# Reading a minibinder's interface with a DUF192 protein

The starting design was an 84-residue minibinder with three helices, modelled against a DUF192 domain-containing protein from Methanosphaera sp. Its first two helices lay across target loops rich in aromatic residues, a long loop followed the edge of that surface, and the third helix reached the target's helices.

Target sequence: MAELIIENNNQKITIKLMQAVSFYERMYGLMFQDDVKPLLFIQKLPWRFYGIIHTFFMNETIDIIYISEDNKINETITLKPYRFYVPRRGNIKYIIELPENTLKRYDITLNSKLKVVI

Starting binder: QGVITLEEMKELFRALLKAMRAAGGPMAGQSDEDIDAAIGMLDENEDDESAFNLDDVTAEEKEELEDAFEEMLEEFKALAAANQ

Predicted starting complex, target first:
Amino acid sequence: MAELIIENNNQKITIKLMQAVSFYERMYGLMFQDDVKPLLFIQKLPWRFYGIIHTFFMNETIDIIYISEDNKINETITLKPYRFYVPRRGNIKYIIELPENTLKRYDITLNSKLKVVI
Amino acid sequence: QGVITLEEMKELFRALLKAMRAAGGPMAGQSDEDIDAAIGMLDENEDDESAFNLDDVTAEEKEELEDAFEEMLEEFKALAAANQ
Repeated sequence: MAELIIENNNQKITIKLMQAVSFYERMYGLMFQDDVKPLLFIQKLPWRFYGIIHTFFMNETIDIIYISEDNKINETITLKPYRFYVPRRGNIKYIIELPENTLKRYDITLNSKLKVVI
Repeated sequence: QGVITLEEMKELFRALLKAMRAAGGPMAGQSDEDIDAAIGMLDENEDDESAFNLDDVTAEEKEELEDAFEEMLEEFKALAAANQ
């Protein structure tokens, strides 16, 4: 069970993450799901365009965090259903898809300190 | 020009969704009309400016982006052939 650990203001918040492991799971992501559950993608190659995300056939808006191999946040984005996003940067180790408003709820910004624990 | 357009991205995603359907997963129940409607939702963008972030793709990078899609398509085509 993977976890996202968020450290804000001397507080530690832990979010449990499902993992998309197979090629099939990574391509489908959260498509056709009634509930958005936190989902971790571990990228096999860190290249920019392997981080392209889409929300076709999703029912809910999601928050997305792109995390580099050195555990820094490259970017965050909120994406409505039936959209796509081309990340601005490569060096992507993790992509995390979260329920709408998670970034705001836990005050996750580009300066936040995060750790992914497998 | 070399800059990738929304119409080009629509065609890349259309091909991807069709390949996913052919491989037999949850997309298998989606008709051509369902796929066309999903892709058409991209035209109903109201204010978003750079939600897609296409302006940041350079002419040199366009081939890399297309190669990433082609690789995904080839994997789904292989899955579809294995399921026949």

In the centre, binder Phe13, Leu17, Ile39 and Leu42 gathered around target Phe56, while binder Leu6 and Met9 covered target Phe84. The long loop met target Arg48, Arg83 and Arg88, and helix 3 ran from target Phe49 to Phe23.

All structures and binding effects here were predicted by computation, with nothing measured experimentally. Each variant carried binder substitutions made in the parent, meaning the best design at that point.

## The long loop and the central patch

The first variant was N53Q+L65V+F76L. Binder Asn53 had hydrogen-bonded to target Arg88 and the Val86 backbone, Leu65 had touched target Phe49 and Ile52, and Phe76 target Phe23 and Met27. Predicted binding was about the same, so the parent stayed. The new side chains kept only target Tyr85, Phe49 and Met27, respectively, suggesting that the Asn53 hydrogen bonds were dispensable.

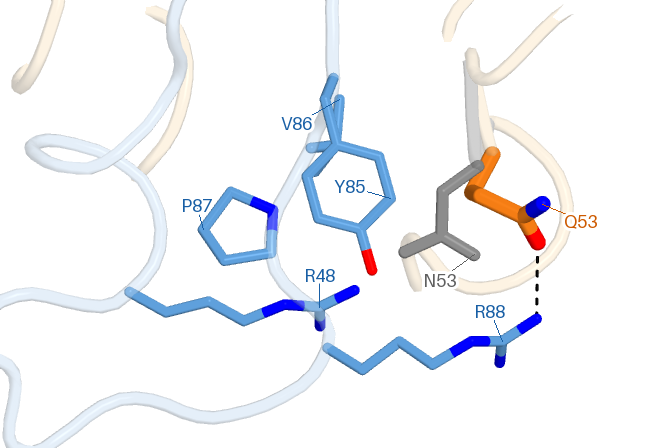
N53Q is shown with the old side chain in gray, the new one in orange, and target Arg48, Tyr85, Val86, Pro87 and Arg88 in blue. Only one of the repeated predictions is pictured each time, with dashes for its possible hydrogen bonds; only those that persist from model to model count as bonds in the text.

F13W+N53G changed the same asparagine along with binder Phe13, which had rested against target His54, Phe56 and Phe84. This was a better predicted binder and became the parent. Trp13 kept those partners and added target Ile52, while Gly53 only grazed the target and binder Asp55 gained a salt bridge to target Arg88. The larger ring may have filled the centre more fully, or glycine may have relaxed the loop; neither was tested alone.

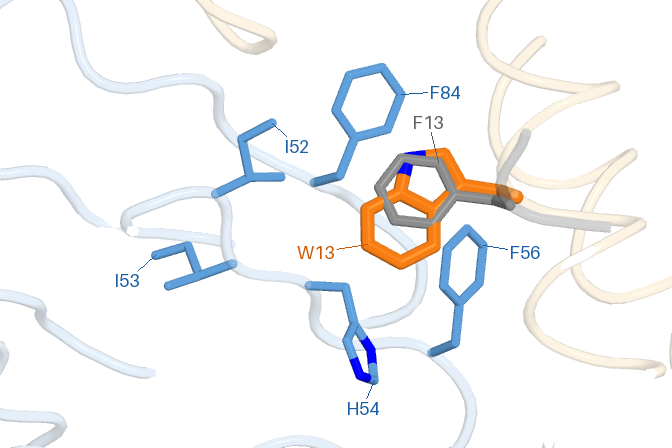
F13W is shown among target Ile52, Ile53, His54, Phe56 and Phe84.

In A38L+E71Y, the old alanine had touched target Phe57 and Tyr82, and the glutamate had hydrogen-bonded to target Tyr50. The result was a poorer predicted binder. Leu38 met target Phe56 and Phe57, both of which binder Leu17 lost, and Tyr71 touched target Leu45 and Tyr50 without the hydrogen bond. Crowding in the centre was one plausible cause.

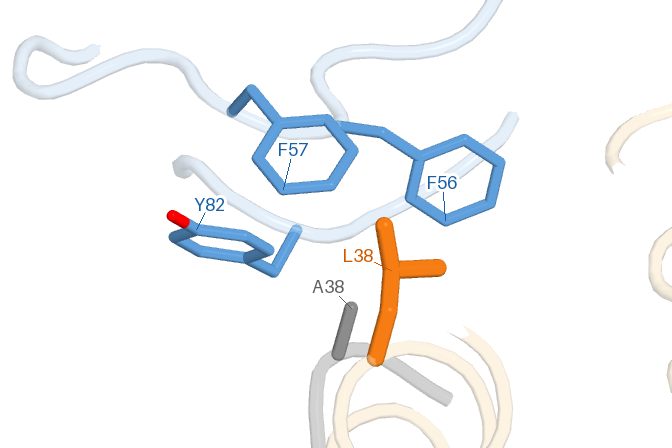
A38L is shown beside target Phe56, Phe57 and Tyr82.

S50A+D56T replaced a serine that skimmed target Tyr85 and Arg88 and an aspartate that formed salt bridges with target Arg48 and Arg88. It was a comparable predicted binder and was not kept. Thr56 hydrogen-bonded to target Arg48, and the Ala50 backbone to target Arg88, perhaps compensating for the lost charge pairing.

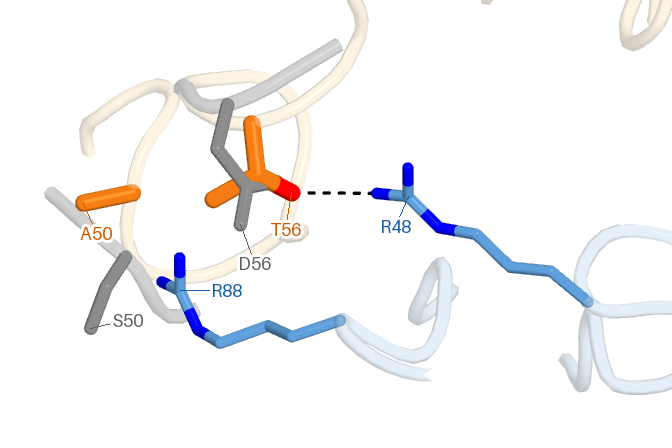
D56T and S50A are shown with target Arg48 and Arg88.

## Around target Phe84 and the flanking helices

M41F+L42Q+F69G altered binder Met41, which had met target Tyr82 and Arg83; Leu42, against target Phe56, Arg83 and Phe84; and Phe69, against target Ile52. The variant was a poorer predicted binder. Phe41 reached target Phe84, but neither Gln42 nor Gly69 held a steady contact. Lost hydrophobic cover probably contributed, and glycine may also have loosened helix 3.

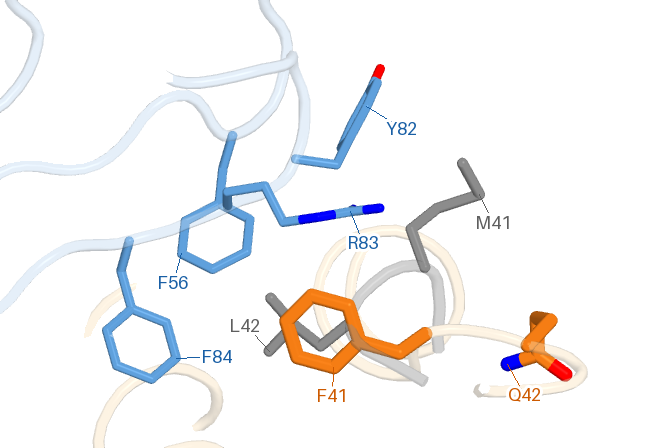
M41F and L42Q are shown against target Phe56, Tyr82, Arg83 and Phe84.

Next came M41W+F52Y, changing that methionine and binder Phe52, which lay against target Arg83 and Phe84 and shared a backbone hydrogen bond with target Val86. Predicted binding hardly moved. Tyr52 preserved these contacts and Trp41 touched only target Tyr82, so both sites appeared to have room for larger rings.

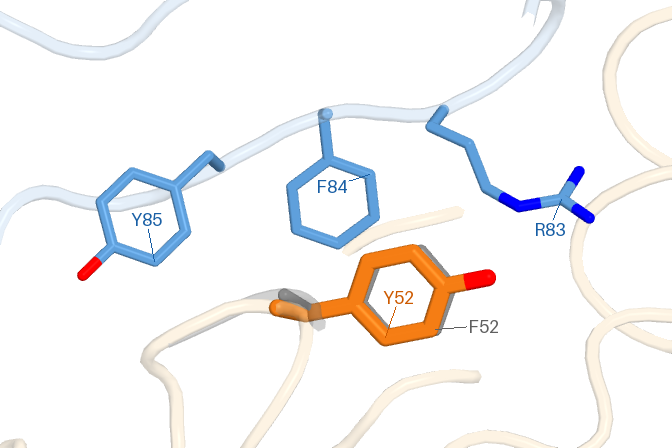
F52Y is shown next to target Arg83, Phe84 and Tyr85.

L6V+M9K+F76I replaced two helix 1 residues covering target Phe84, plus the phenylalanine on target Phe23 and Met27. This made a far poorer predicted binder. Ile76 retained both partners, but Val6 lost steady contact and Lys9 put a charged side chain against target Phe84. A less hydrophobic setting for that ring seemed the likeliest explanation.

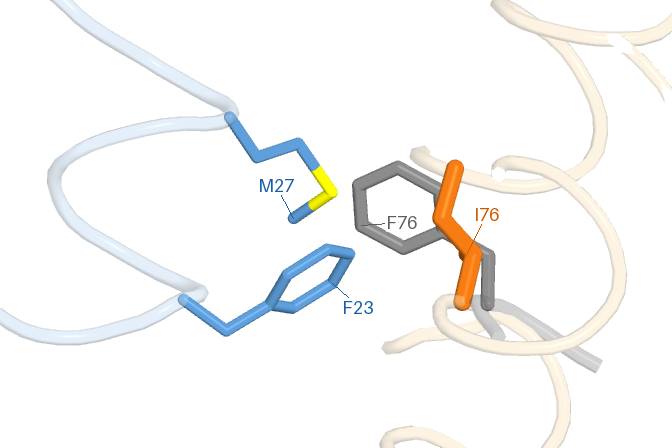
F76I is shown with target Phe23 and Met27.

Before L16F+D34L+E61D, binder Leu16 had touched target Met27, Asp34 had brushed target Phe57, and Glu61 had paired with target Arg48 beside Phe49. The variant was no better or poorer as a predicted binder. Phe16 added target His54, Leu34 remained peripheral, and Asp61 kept the salt bridge, apparently leaving the main interactions intact.

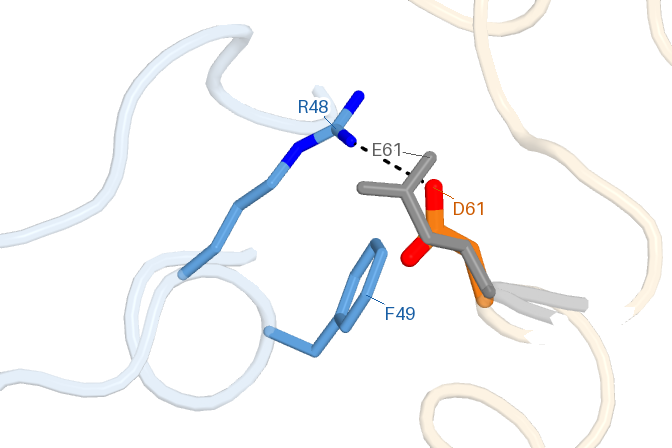
E61D is shown beside target Arg48 and Phe49.

M9Q+I39H exchanged the methionine on target Phe84 and the isoleucine on target Phe56. A much poorer predicted binder resulted. Gln9 still touched its ring, but His39 had no steady contact, and binder Leu17 lost target Phe57. Polar side chains probably suited this aromatic patch badly, although their separate costs were unknown.

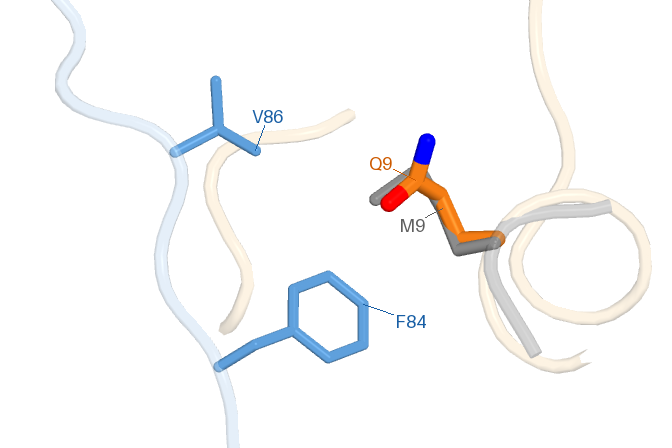
M9Q is shown near target Phe84 and Val86.

## The arginine rim and neighbouring aromatic residues

N45D+E46A+D56T involved binder Asn45, which had leaned on target Arg83; Glu46, which had no steady partner; and Asp56, which had bridged target Arg48 and Arg88. The combination was a better predicted binder, and all three substitutions were carried forward. Binder Asp45 and Glu44 both formed salt bridges with target Arg83, while Thr56 hydrogen-bonded to target Arg48. Since D56T had appeared in a neutral variant, the charge at position 45 was an attractive explanation, but it was not isolated.

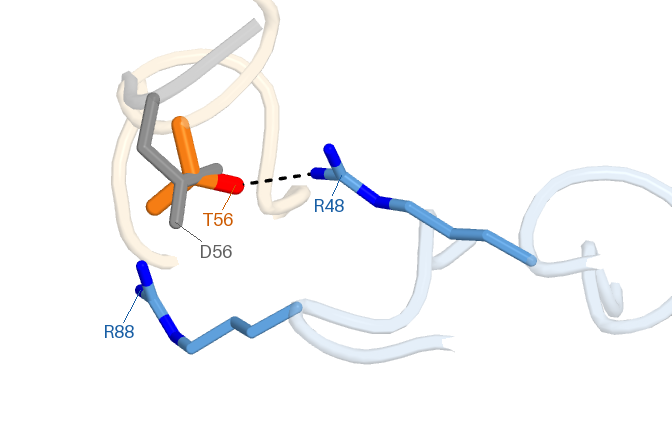
D56T is shown with target Arg48 and Arg88.

Along helix 3, A68Y+M72R+E75R replaced an alanine on target Trp47 and Phe49, a methionine on target Phe23 and Met27, and a glutamate on target Phe23. It roughly matched the new parent as a predicted binder. Tyr68 added target Tyr50 and Ile52, and Arg72 also reached that tyrosine. However, binder Leu65 lost target Ile52 and Val86, and binder Glu71 lost target Tyr50, so the larger residues may simply have taken over from their neighbours.

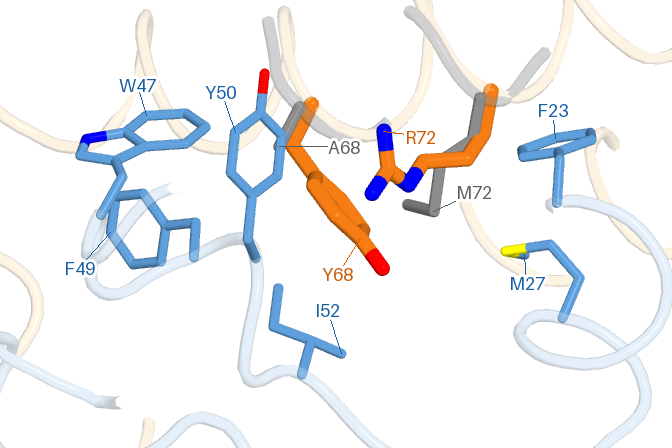
A68Y and M72R are shown with target Phe23, Met27, Trp47, Phe49, Tyr50 and Ile52.

L17V+I39Y+F52L changed binder Leu17, on target Phe56 and Phe57; Ile39, on target Phe56; and Phe52, on target Phe84. As a predicted binder it was far poorer. Val17 only grazed target Phe57, whereas Tyr39 and Leu52 kept their partners. Shortening one central side chain while enlarging another may have spoiled the fit, even though the surface remained largely hydrophobic.

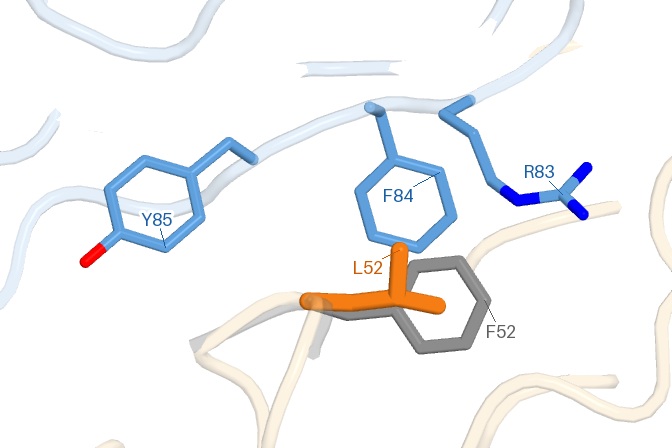
F52L is shown beside target Arg83, Phe84 and Tyr85.

In Q30M+G53F+F69M, the glutamine had touched target Phe32 and Phe57, the glycine had lain loosely near target Tyr85 and Arg88, and the phenylalanine had met target Ile52. This too was a much poorer predicted binder. Met30 kept both partners and Phe53 engaged target Ile77, Tyr85 and Arg88, but Met69 scarcely reached target Ile52. Backbone hydrogen bonds from binder Met27 to target Tyr28 and binder Ser50 to target Arg88 disappeared, hinting that the loops had shifted unfavorably.

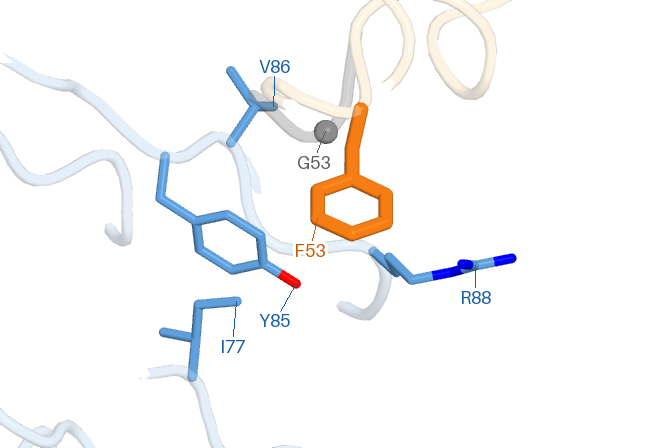
G53F is shown among target Ile77, Tyr85, Val86 and Arg88.

L17M+E44Q+E64Q replaced the leucine on target Phe56 and Phe57 and two glutamates, one paired with target Arg83 and one hydrogen-bonded to target Trp47. Predicted binding was essentially unchanged. Met17 held both rings, Gln44 lost the salt bridge, and Gln64 stayed against target Trp47 and Phe49 without the hydrogen bond. Neither polar interaction therefore seemed essential.

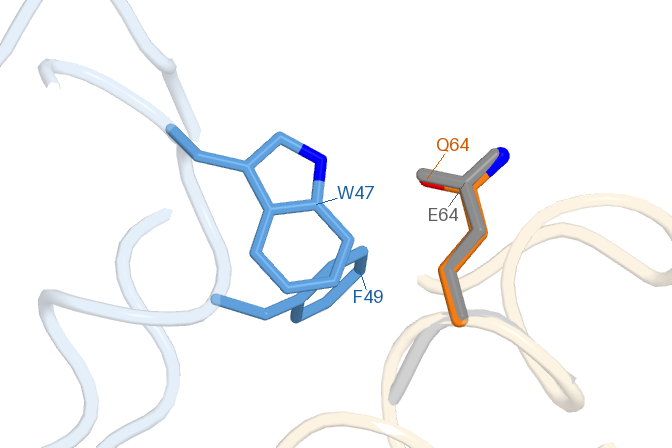
E64Q is shown with target Trp47 and Phe49.

S50A+E75R revisited binder Ser50, whose backbone hydrogen-bonded to target Arg88, and Glu75, which lay on target Phe23. It proved a similar predicted binder to the parent. Both contacts survived, presumably because one needed only backbone and the other could use the aliphatic stem of either charged residue.

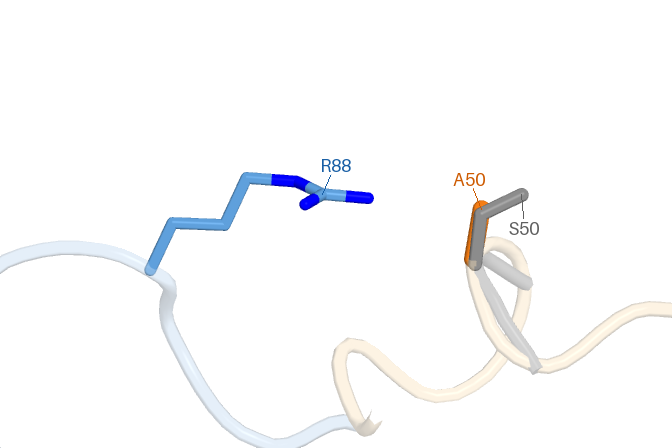
S50A is shown next to target Arg88.

## Helices 1 and 3 at target Phe84 and Trp47

M9Y+E64Y put tyrosines in place of the methionine on target Phe84 and the glutamate on target Trp47 and Phe49. The pair gave a far poorer predicted binder. Tyr9 still met target Phe84, while Tyr64 kept only target Trp47, and binder Trp13 and Leu65 both lost target Ile52. The rigid rings may have disturbed how the helices settled onto the target.

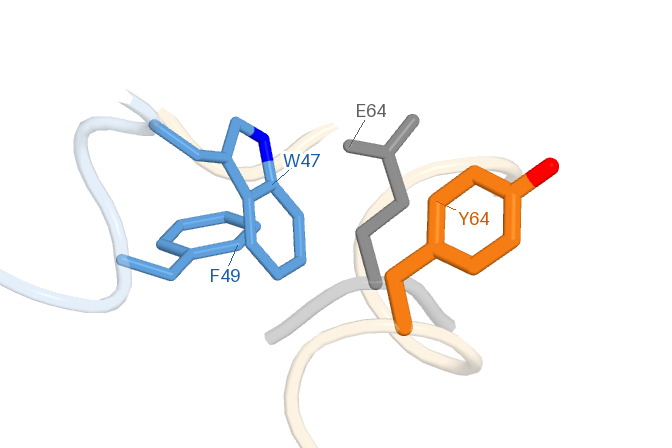
E64Y is shown beside target Trp47 and Phe49.

L6S+D55E+E64P changed binder Leu6, on target Phe84; Asp55, paired with target Arg88; and Glu64, on target Trp47 and Phe49. It was a poorer predicted binder than the parent. Glu55 kept the salt bridge, but Ser6 had no steady contact and Pro64 touched only target Trp47. Reduced cover of target Phe84 and a proline within helix 3 were both plausible costs.

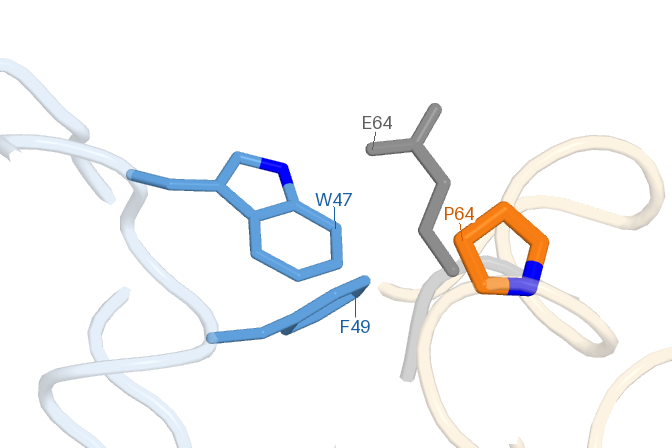
E64P is shown with target Trp47 and Phe49.

## What this target wants from a binder

The best design overall was F13W+N45D+E46A+N53G+D56T, a better predicted binder than the start, with a confidently modelled interface.

Final binder: QGVITLEEMKELWRALLKAMRAAGGPMAGQSDEDIDAAIGMLDEDADDESAFGLDTVTAEEKEELEDAFEEMLEEFKALAAANQ

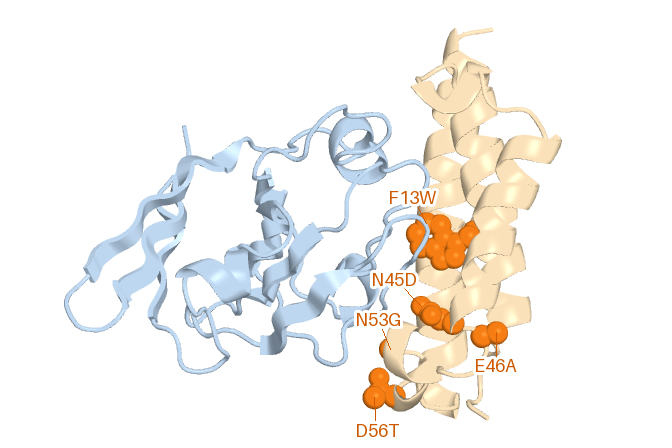
The final complex is shown with the target in pale blue, the binder in pale orange, and the side chains that differ from the start as orange spheres.

The predictions favored closely fitted hydrophobic cover over target Phe56, Phe57 and Phe84. In the binder, that meant tryptophan at 13, aliphatic side chains at 6, 39 and 42, methionine at 9, leucine or methionine at 17, and a small residue at 38, with Phe69 against target Ile52. Every variant that replaced binder Met9 or Ile39 was a far poorer predicted binder, although each also carried other substitutions. Binder Met20, Pro26 and Met27 covered the region around target Tyr28 but were never varied.

At the rim, the favored design placed binder Asp45 by target Arg83, Asp55 by target Arg88 and Thr56 by target Arg48, with glycine at binder position 53. Binder positions 50, 72 and 75 appeared more forgiving. The predictions argued against combinations that put polar or shortened side chains on the central aromatic patch, crowded it with bulk, or introduced glycine or proline into helix 3.